User: The target is a bacterial glutathione S-transferase: MKLYYAPGACSLADQIALFEAGMTFESVRVDIHTKRTASGGDFREINPKGYVPALVLDDGEIITENIAVLDWIAEQYPPLRPGGPLGRTRLIEMLAFVSTEIHHAYKPLWHGGGELEKQKARERVSDLLRFAAGQMQGDFLFGDRISSADCYLFVMLRWTGRFDIVVPETMERFYRRMEALPSVQAALAIEGLAQAA

The starting nanobody is: EVQLVESGGGLVQTGGSLRLSCTASGSITDFIFMGWYRQVPGTQYELVAGIIDDGTKFYEDSVKGRFTISRDNAKNTLYLQMNSLKPEDTGMYYCAGYHKKIGKTSWGQGTQVTVSS

Modelled complex:
């Protein structure tokens, strides 16, 4: 099984979730600008959309879109989703919120909007993180155990430091809690993002 | 599966030193990440110091310059040298890491460090 990723992109969430699930996989780096893989191939032969993540399963099937990959991982390892008859649906609901609202709100910050547009984006992300803080059911989004939605939210929180975004205290505590996990530290190390002393 | 066993905790006065050891039942070079964690009862685990497989080390801000993480691959042992200890360093200290071949986190049982004023 292969995960195609770019360092610090939303694919970091899948790196963390796969480690938490105890799944065996290879991480293959993609340059998001040139679309070249670490082996020199054209990543668009794997995912014609040219986006990370792409998860290539052992049978050769390819899953794209971060929501779909994170849902699939939680189906392989149910502790990564909330329990109960709506567990998967609640996971997908939160994944969709993180993707379509929080991640999407970052676009002017990544893609060169004007300064007013960037400031509105910072405020929008901050507001959405306050909403997410109000939805937390415990130490994690759904209670006392990490979910694959927590992995995606963690990456969205990592981006706040790059763009000087105001983060609510509940989300700062959540970020530090996630960062302390050995699986998260391992994922950061694999992507070359571990901070030196 | 790999077991981690901590030792070297104890009671020490402010300004004192302790050296913690974490011995693995297998090769520690199979860990992508290993770290020392501490917990005061009623609080979250705090990552105190970590080391990744390429030897890069990192420390929590409050221990920088006082604590040193190191490893001996031949002995399969991770160390934490703790100098200039403060009462705030009191807690249960755990060794933990992520094993790349097993694909799981391993935790030790902990060793108590108590720093008296």
């Amino acid at each position: 099984m292969k995960l195609y990723y770019a360092p610090g992109a939303c694919s970091l969430a899948d790196q963390i979730a796969l480690f938490e699930a105890g799944m065996t996989f290879e991480s293959v780096r993609v340059d998001i600008h040139t679309k070249r893989t670490a082996s020199g191939g054209d990543f668009r032969e794997i995912n014609p959309k040219g986006y990370v993540p792409a998860l290539v399963l052992d049978d050769g099937e390819i899953i794209t879109e971060n929501i779909a990959v994170l849902d699939w991982i939680a189906e392989q390892y149910p502790p990564l989703r909330p329990g109960g008859p709506l567990g998967r649906t609640r996971l997908i609901e939160m994944l969709a919120f993180v993707s379509t609202e929080i991640h999407h709100a970052y676009k002017p910050l990544w893609h060169g909007g004007g300064e007013l547009e960037k400031q509105k984006a910072r405020e929008r992300v901050s507001d959405l993180l306050r909403f997410a803080a109000g939805q937390m059911q415990g130490d994690f989004l759904f209670g006392d155990r990490i979910s694959s939605a927590d992995c995606y939210l963690f990456v969205m929180l990592r981006w706040t430091g790059r763009f000087d975004i105001v983060v609510p205290e509940t989300m700062e505590r959540f970020y530090r809690r996630m960062e302390a996990l050995p699986s998260v530290q391992a994922a950061l190390a694999i992507e070359g993002l571990a901070q030196a002393a | 599966e790999v077991q981690l066993v901590e030792s070297g905790g104890g009671l020490v006065q402010t300004g004192g030193s302790l050296r913690l050891s974490c011995t693995a039942s297998g090769s520690i070079t199979d860990f992508i990440f290993m770290g020392w964690y501490r917990q005061v009862p009623g609080t979250q685990y705090e990552l105190v110091a970590g080391i990744i497989d390429d030897g890069t080390k990192f420390y929590e801000d409050s221990v920088k310059g006082r604590f040193t993480i190191s490893r001996d691959n031949a002995k399969n042992t991770l160390y934490l040298q703790m100098n200039s200890l403060k009462p705030e360093d009191t807690g249960m200290y755990y060794c933990a890491g992520y094993h790349k071949k097993i694909g799981k986190t391993s935790w030790g049982q902990g060793t108590q460090v108590t720093v008296s004023s």

Reply: Every structure and binding effect described here is a computational prediction, not a measurement.

User: With residues numbered sequentially along each chain, what does Thr56Lys in the binder's CDR2 do?

Reply: Predicted binding is essentially unchanged, so the starting design remains the baseline. Thr56 rests against Ala196 in the target's C-terminal tail, while the longer, more flexible lysine finds no lasting partner. That small contact seems to contribute little.

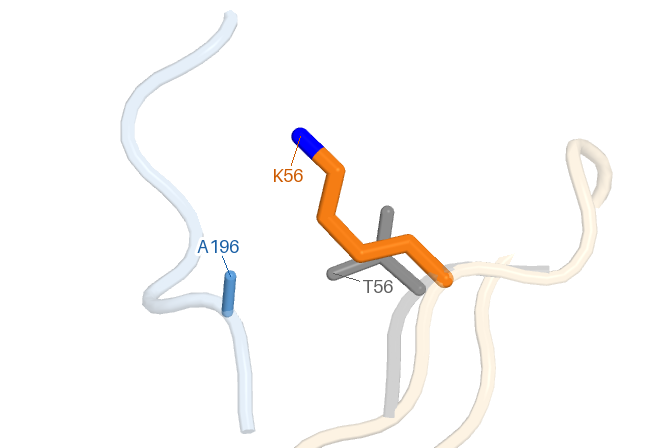
Thr56Lys beside target Ala196, with the old side chain in gray, the new one in orange and the target in blue. Only one of the repeated predictions is pictured each time, with dashes for its possible hydrogen bonds; only those that persist from model to model count as bonds in the text.

User: What about Phe33Leu in CDR1, Thr56Asp in CDR2 and Thr105Ser in CDR3?

Reply: This variant is a large predicted loss. In the baseline, Phe33 covers target Pro182, Gln185 and Ala186, Thr56 meets target Ala196, and Thr105 adjoins Pro182. Smaller side chains may cover the Pro182 helix less well, but the variant has no reliable placement, and no single replacement can be blamed.

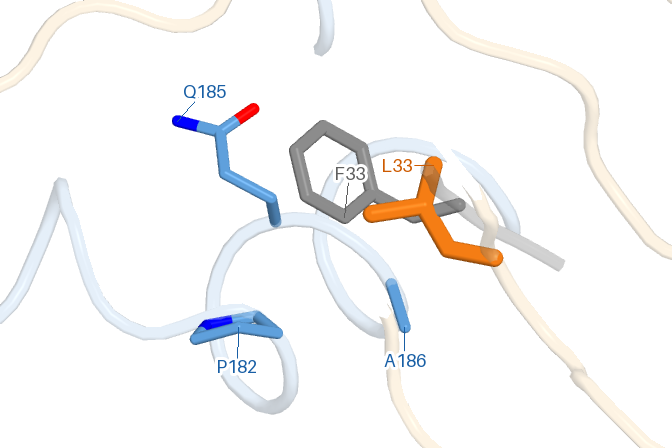
Phe33Leu with target Pro182, Gln185 and Ala186.

User: And Phe33Leu with Lys57Leu and Phe58Lys in CDR2?

Reply: By the model, it is much less likely to bind. Its position on the target becomes uncertain. It gives up the Phe33 ring and puts a charge where Phe58 lies against target Gln185 and Ala196. Lys57 hydrogen-bonds to target Ala197 backbone to backbone, which leucine could in principle also do.

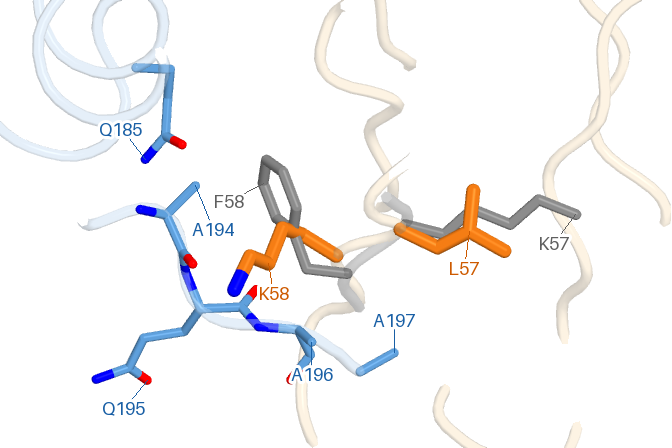
Phe58Lys and Lys57Leu, overlaid on the baseline pose, with target Gln185 and Ala194 through Ala197.

User: How does Ile52Ala in CDR2 fare together with Thr105Ile?

Reply: The modelled interface deteriorates sharply, leaving no trustworthy arrangement. Alanine lacks most of the hydrocarbon with which Ile52 reaches target Ala189, while isoleucine adds bulk and removes a hydroxyl beside target Pro182. Either change could be responsible.

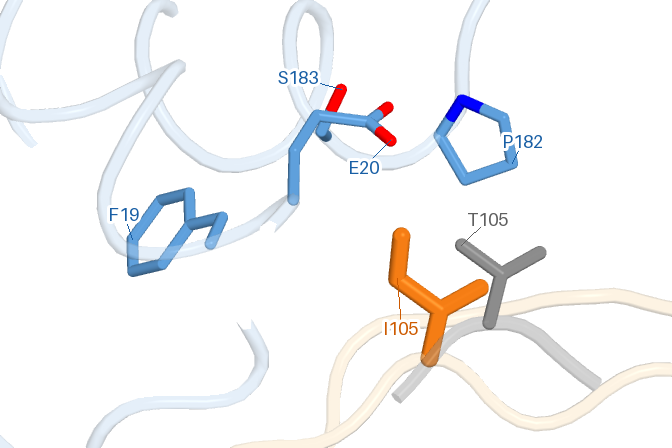
Thr105Ile with target Phe19, Glu20, Pro182 and Ser183.

User: What happens with Phe58Val plus Gly103Gln in CDR3?

Reply: The modelled interface improves, and this variant becomes the baseline. Gly103 only grazes target Phe19 and Gly22. Glutamine reaches along that target loop, lying against Gly22 and Thr24 and hydrogen-bonding to Thr24 and the Met23 backbone. Meanwhile, Val58 trades the ring's packing against target Gln185 and Ala196 for faint contact with Gln195 and Ala197. An amide suits a loop's exposed polar groups, so glutamine plausibly supplies the gain, though the replacements are not tested separately.

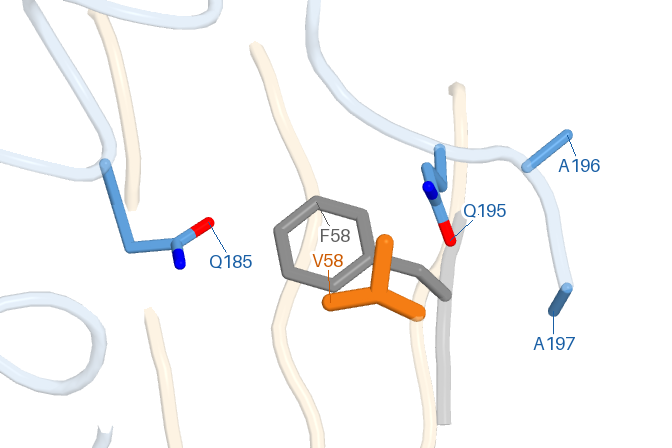
Phe58Val with target Gln185, Gln195, Ala196 and Ala197.

User: What about Ile32Phe and Phe33Tyr in CDR1, along with Ile52Arg?

Reply: They are predicted to destabilize the complex severely. In the baseline, Ile32 sits against target Ala186 and Ile190, Phe33 against Pro182 and Gln185, and Ile52 against Ala189 and Ala194. This mostly nonpolar surface may not accommodate extra bulk or a charge, but there is no dependable structure to confirm that.

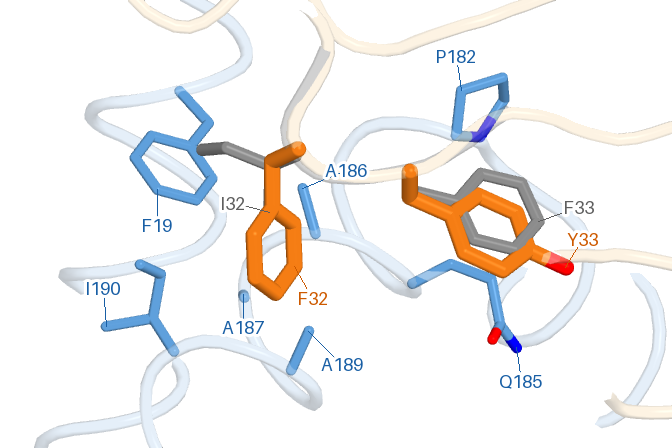
Ile32Phe and Phe33Tyr, overlaid on the baseline pose, with target residues including Phe19, Pro182, Ala186 and Ile190.

User: Suppose Ile32Leu and Thr56Arg are combined with Tyr98Arg in CDR3?

Reply: A large predicted loss follows, with no settled binding geometry. Tyr98 normally nestles among target Phe19, Pro182, Ser183 and Ala186 and hydrogen-bonds to the Phe19 backbone. Flexible, charged arginine is probably a poor substitute for that ring. The other replacements also alter side chains facing target Ala186, Ile190 and Ala196, so the cause may be shared.

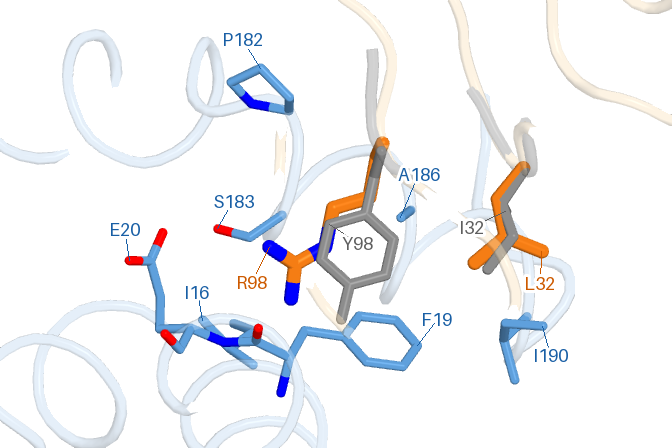
Tyr98Arg and Ile32Leu, overlaid on the baseline pose, with target residues including Phe19, Pro182, Ala186 and Ile190.

User: And Ile32Asp, Tyr98Leu and Thr105Glu?

Reply: The model makes this variant far less likely to bind and cannot place it with confidence. Carboxylates appear where Ile32 meets target Ala186 and Ile190 and where Thr105 meets Pro182, and the tyrosine's ring and hydroxyl disappear. Burying charges against nonpolar residues is generally costly, which may be part of the explanation.

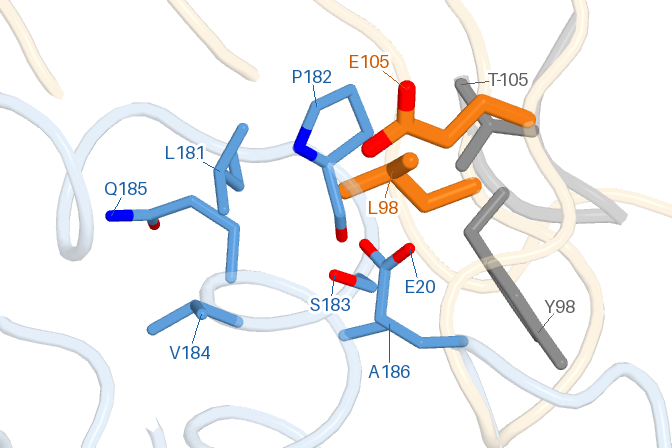
Tyr98Leu and Thr105Glu, overlaid on the baseline pose, with target Glu20 and Leu181 through Ala186.

User: What do Ile52Met and Gln103Tyr do together?

Reply: The modelled interface deteriorates greatly, and the new contacts cannot be resolved. Methionine replaces a compact, branched side chain beside target Ala189 and Ala194 with a flexible one. Tyrosine may be unable to reproduce glutamine's hydrogen bonds to target Met23 and Thr24. Their separate effects are unknown.

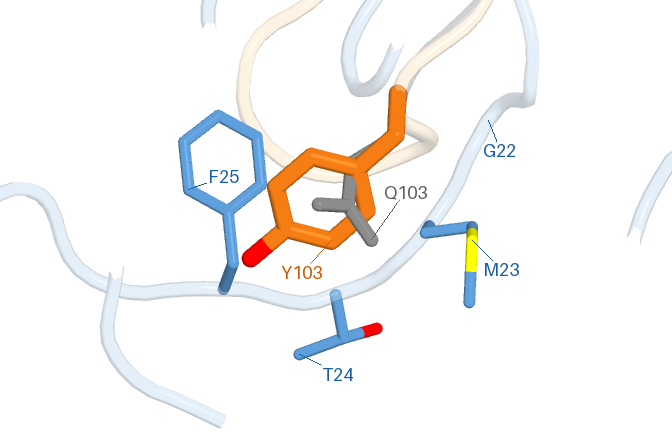
Gln103Tyr, overlaid on the baseline pose, with target Gly22, Met23, Thr24 and Phe25.

User: How about Ile52Val with Gly97Ser in CDR3?

Reply: The pair strongly destabilizes the predicted complex. Val52 still reaches target Ala189 but loses Ala194, which binder Val58 now contacts. Ser97, like glycine, only brushes target Pro182. Farther away, binder Gln44 loses its hydrogen bond to target Arg177, and Gln103 loses those to target Met23 and Thr24. These small replacements may therefore disturb how the whole binder sits.

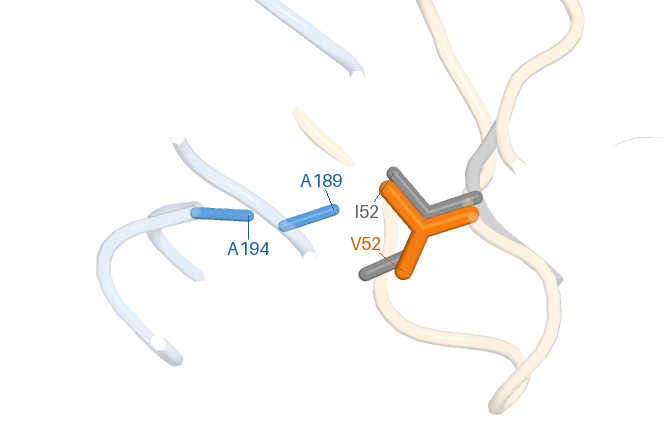
Ile52Val with target Ala189 and Ala194.

User: What does Gly97Leu do alone?

Reply: It produces a large predicted loss. Leucine forms no persistent target contact in place of glycine's light touch on Pro182, and the binder shifts. Its Phe33 leaves target Pro182, and the hydrogen bonds from Gln44 to target Arg177 and from Tyr98 to the target's Phe19 backbone disappear. Glycine probably matters for the space or backbone shape it allows.

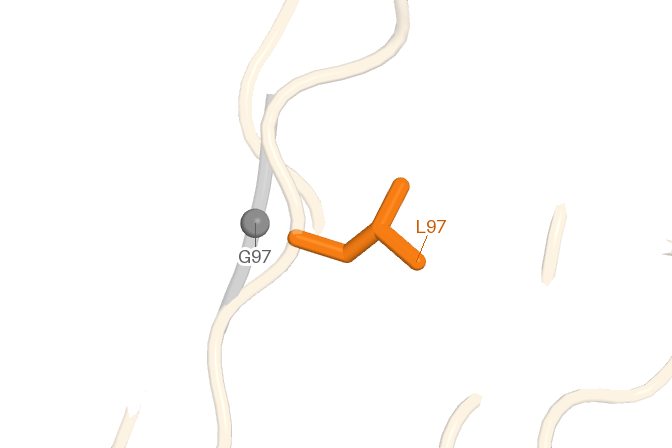
Gly97Leu, with the old binder overlaid on the new pose and no target residue near enough to draw.

User: And Ile52Leu alone?

Reply: Binding becomes much less likely, by the model. Leucine meets target Ala189 and Ala194 just as isoleucine does, so the contacts do not explain the result. The position of the side chain's branch may matter for fit or for CDR2 shape.

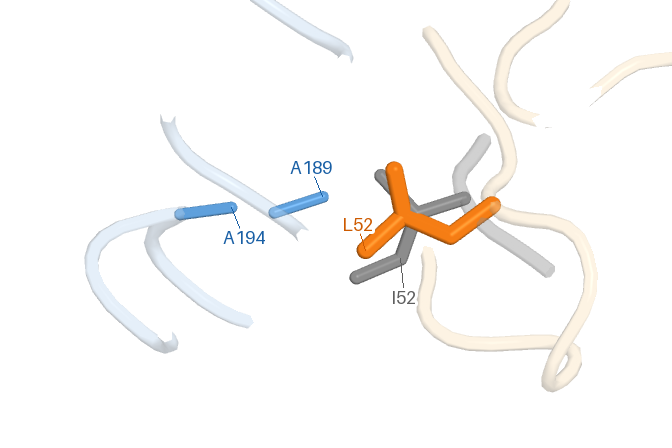
Ile52Leu with target Ala189 and Ala194.

User: What about Thr105Ser on its own?

Reply: This is a predicted gain, and Ser105 joins the baseline. Serine keeps the hydroxyl and the contact with target Pro182 while shedding a methyl group. Elsewhere, binder Gln44 gains a hydrogen bond to the backbone of target Arg173, and Phe33 loses contact with Pro182. The smaller side chain may let the binder settle differently. The earlier loss involving Thr105Ser thus more likely reflects Phe33Leu or Thr56Asp, although the baselines differ.

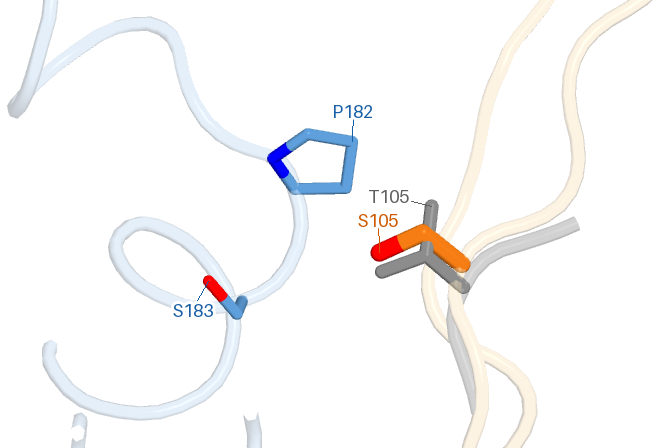
Thr105Ser with target Pro182 and Ser183.

User: What if CDR3 takes Ala96Gly, Gly97Met and Tyr98Met?

Reply: The modelled interface deteriorates badly, with no clear bound arrangement. Ala96 and Gly97 only skim target Pro182, but they may help position Tyr98 between that helix and target Phe19. This variant changes the flexibility and bulk of that stretch while also removing the hydrogen-bonding ring.

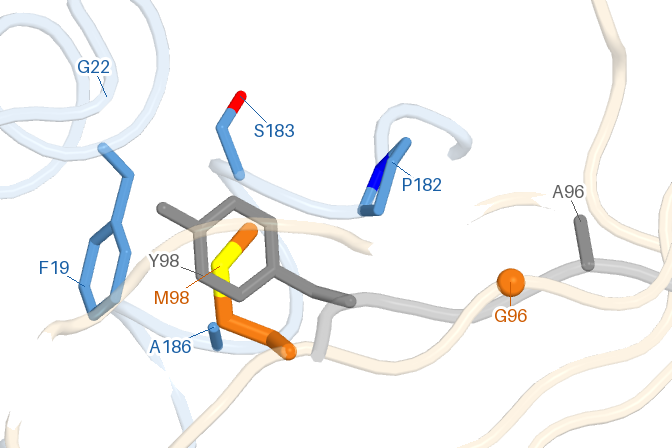
Tyr98Met and Ala96Gly with target Phe19, Gly22, Pro182, Ser183 and Ala186.

User: How does Tyr98Leu fare by itself?

Reply: The predicted loss is large. Leucine still touches target Phe19, Ser183 and Ala186, but loses Pro182 and the hydrogen bond to the Phe19 backbone. Binder Tyr37 and Val58 also lose their packing against target Ala180 and Gln195, respectively. Binder Gln44 exchanges its hydrogen bond to target Arg173 for one to Asp139, and Phe33 regains Pro182, without making up the difference. Hydrophobicity alone seems insufficient here: tyrosine offers both a broad ring and a hydroxyl.

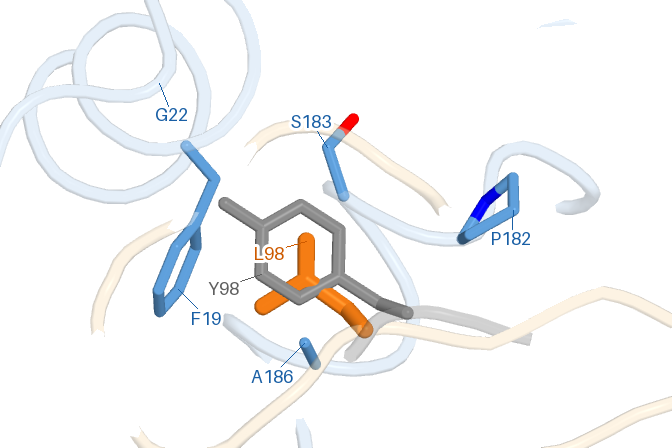
Tyr98Leu with target Phe19, Gly22, Pro182, Ser183 and Ala186.

User: And Ile32Leu and Tyr98Asp with Tyr59Val in CDR2?

Reply: Together they are expected to destabilize the complex greatly, and no credible placement emerges. Aspartate puts a short, charged side chain in the aromatic site beside target Phe19. Leucine reshapes the side chain facing target Phe19, Ala186 and Ile190, and valine shortens the one reaching Ala197. Losing Tyr98 could be enough, judging by Tyr98Leu, but the others may contribute.

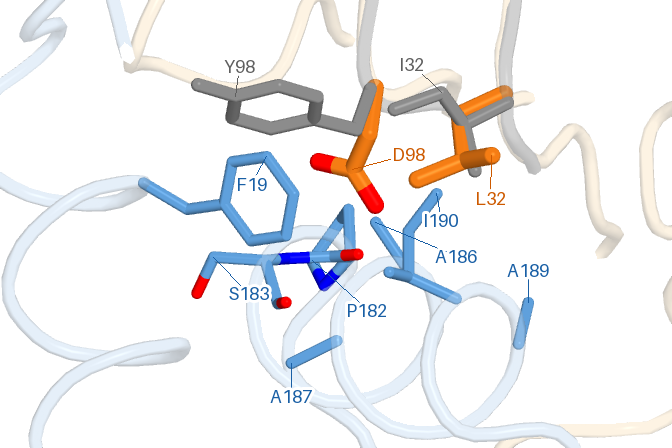
Tyr98Asp and Ile32Leu, overlaid on the baseline pose, with target residues including Phe19, Pro182, Ala186 and Ile190.

User: What about Lys57Thr and Val58Phe, with Lys104Arg in CDR3?

Reply: They are predicted to stabilize the complex, and all are carried forward. Val58 contacts target Gln195 in the baseline, whereas the restored phenylalanine spans Gln185 and Gln195. Binder Phe33 also returns to target Pro182. Thr57 keeps the backbone hydrogen bond to target Ala197, and neither Lys104 nor Arg104 holds a lasting target contact. A ring bridging helix and tail is a plausible benefit, but this variant does not isolate it.

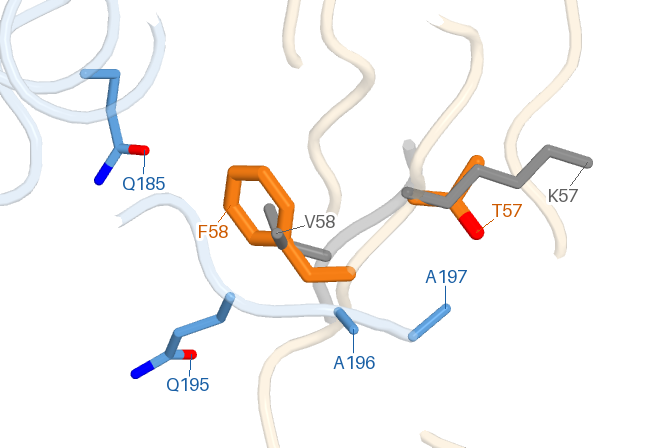
Val58Phe and Lys57Thr with target Gln185, Gln195, Ala196 and Ala197.

User: Which design comes out best overall?

Reply: The one carrying Lys57Thr, Gly103Gln, Lys104Arg and Thr105Ser, with its original Phe58 restored. By the model, it is far more likely to bind than the starting nanobody.

Its sequence is: EVQLVESGGGLVQTGGSLRLSCTASGSITDFIFMGWYRQVPGTQYELVAGIIDDGTTFYEDSVKGRFTISRDNAKNTLYLQMNSLKPEDTGMYYCAGYHKKIQRSSWGQGTQVTVSS

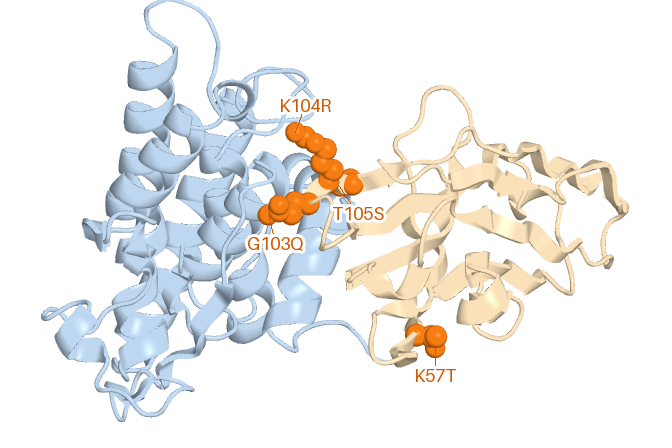
The whole final complex, with the target in pale blue, the binder in pale orange and side chains that differ from the start as orange spheres.

User: What does this target want from a binder?

Reply: The predictions favor closely fitted nonpolar and aromatic side chains over target Phe19 and the helix from Pro182 to Ile190. The clearest evidence is for binder Tyr98, which combines packing with a hydrogen bond to the target backbone, for Ile52, where even leucine is costly, and for Gly97, which appears to allow the binder to seat. Ile32 and Phe33 cover the same surface, though they are changed only in combinations.

Around that core, the favored binder has a small serine at 105 beside target Pro182 and a hydrogen-bonding glutamine at 103 for target Met23 and Thr24. Its Phe58 ring, Tyr59 and the backbone at 57 engage the target's tail, while position 56 tolerates lysine. Framework residues Tyr37, Gln44, Leu47 and Trp107 also contact the target, but no variant tests them.

The predictions argue against adding bulk at 97, removing the tyrosine at 98 or reshaping the side chain at 52. Less directly, they also disfavor placing charges against the nonpolar face of the target's helix.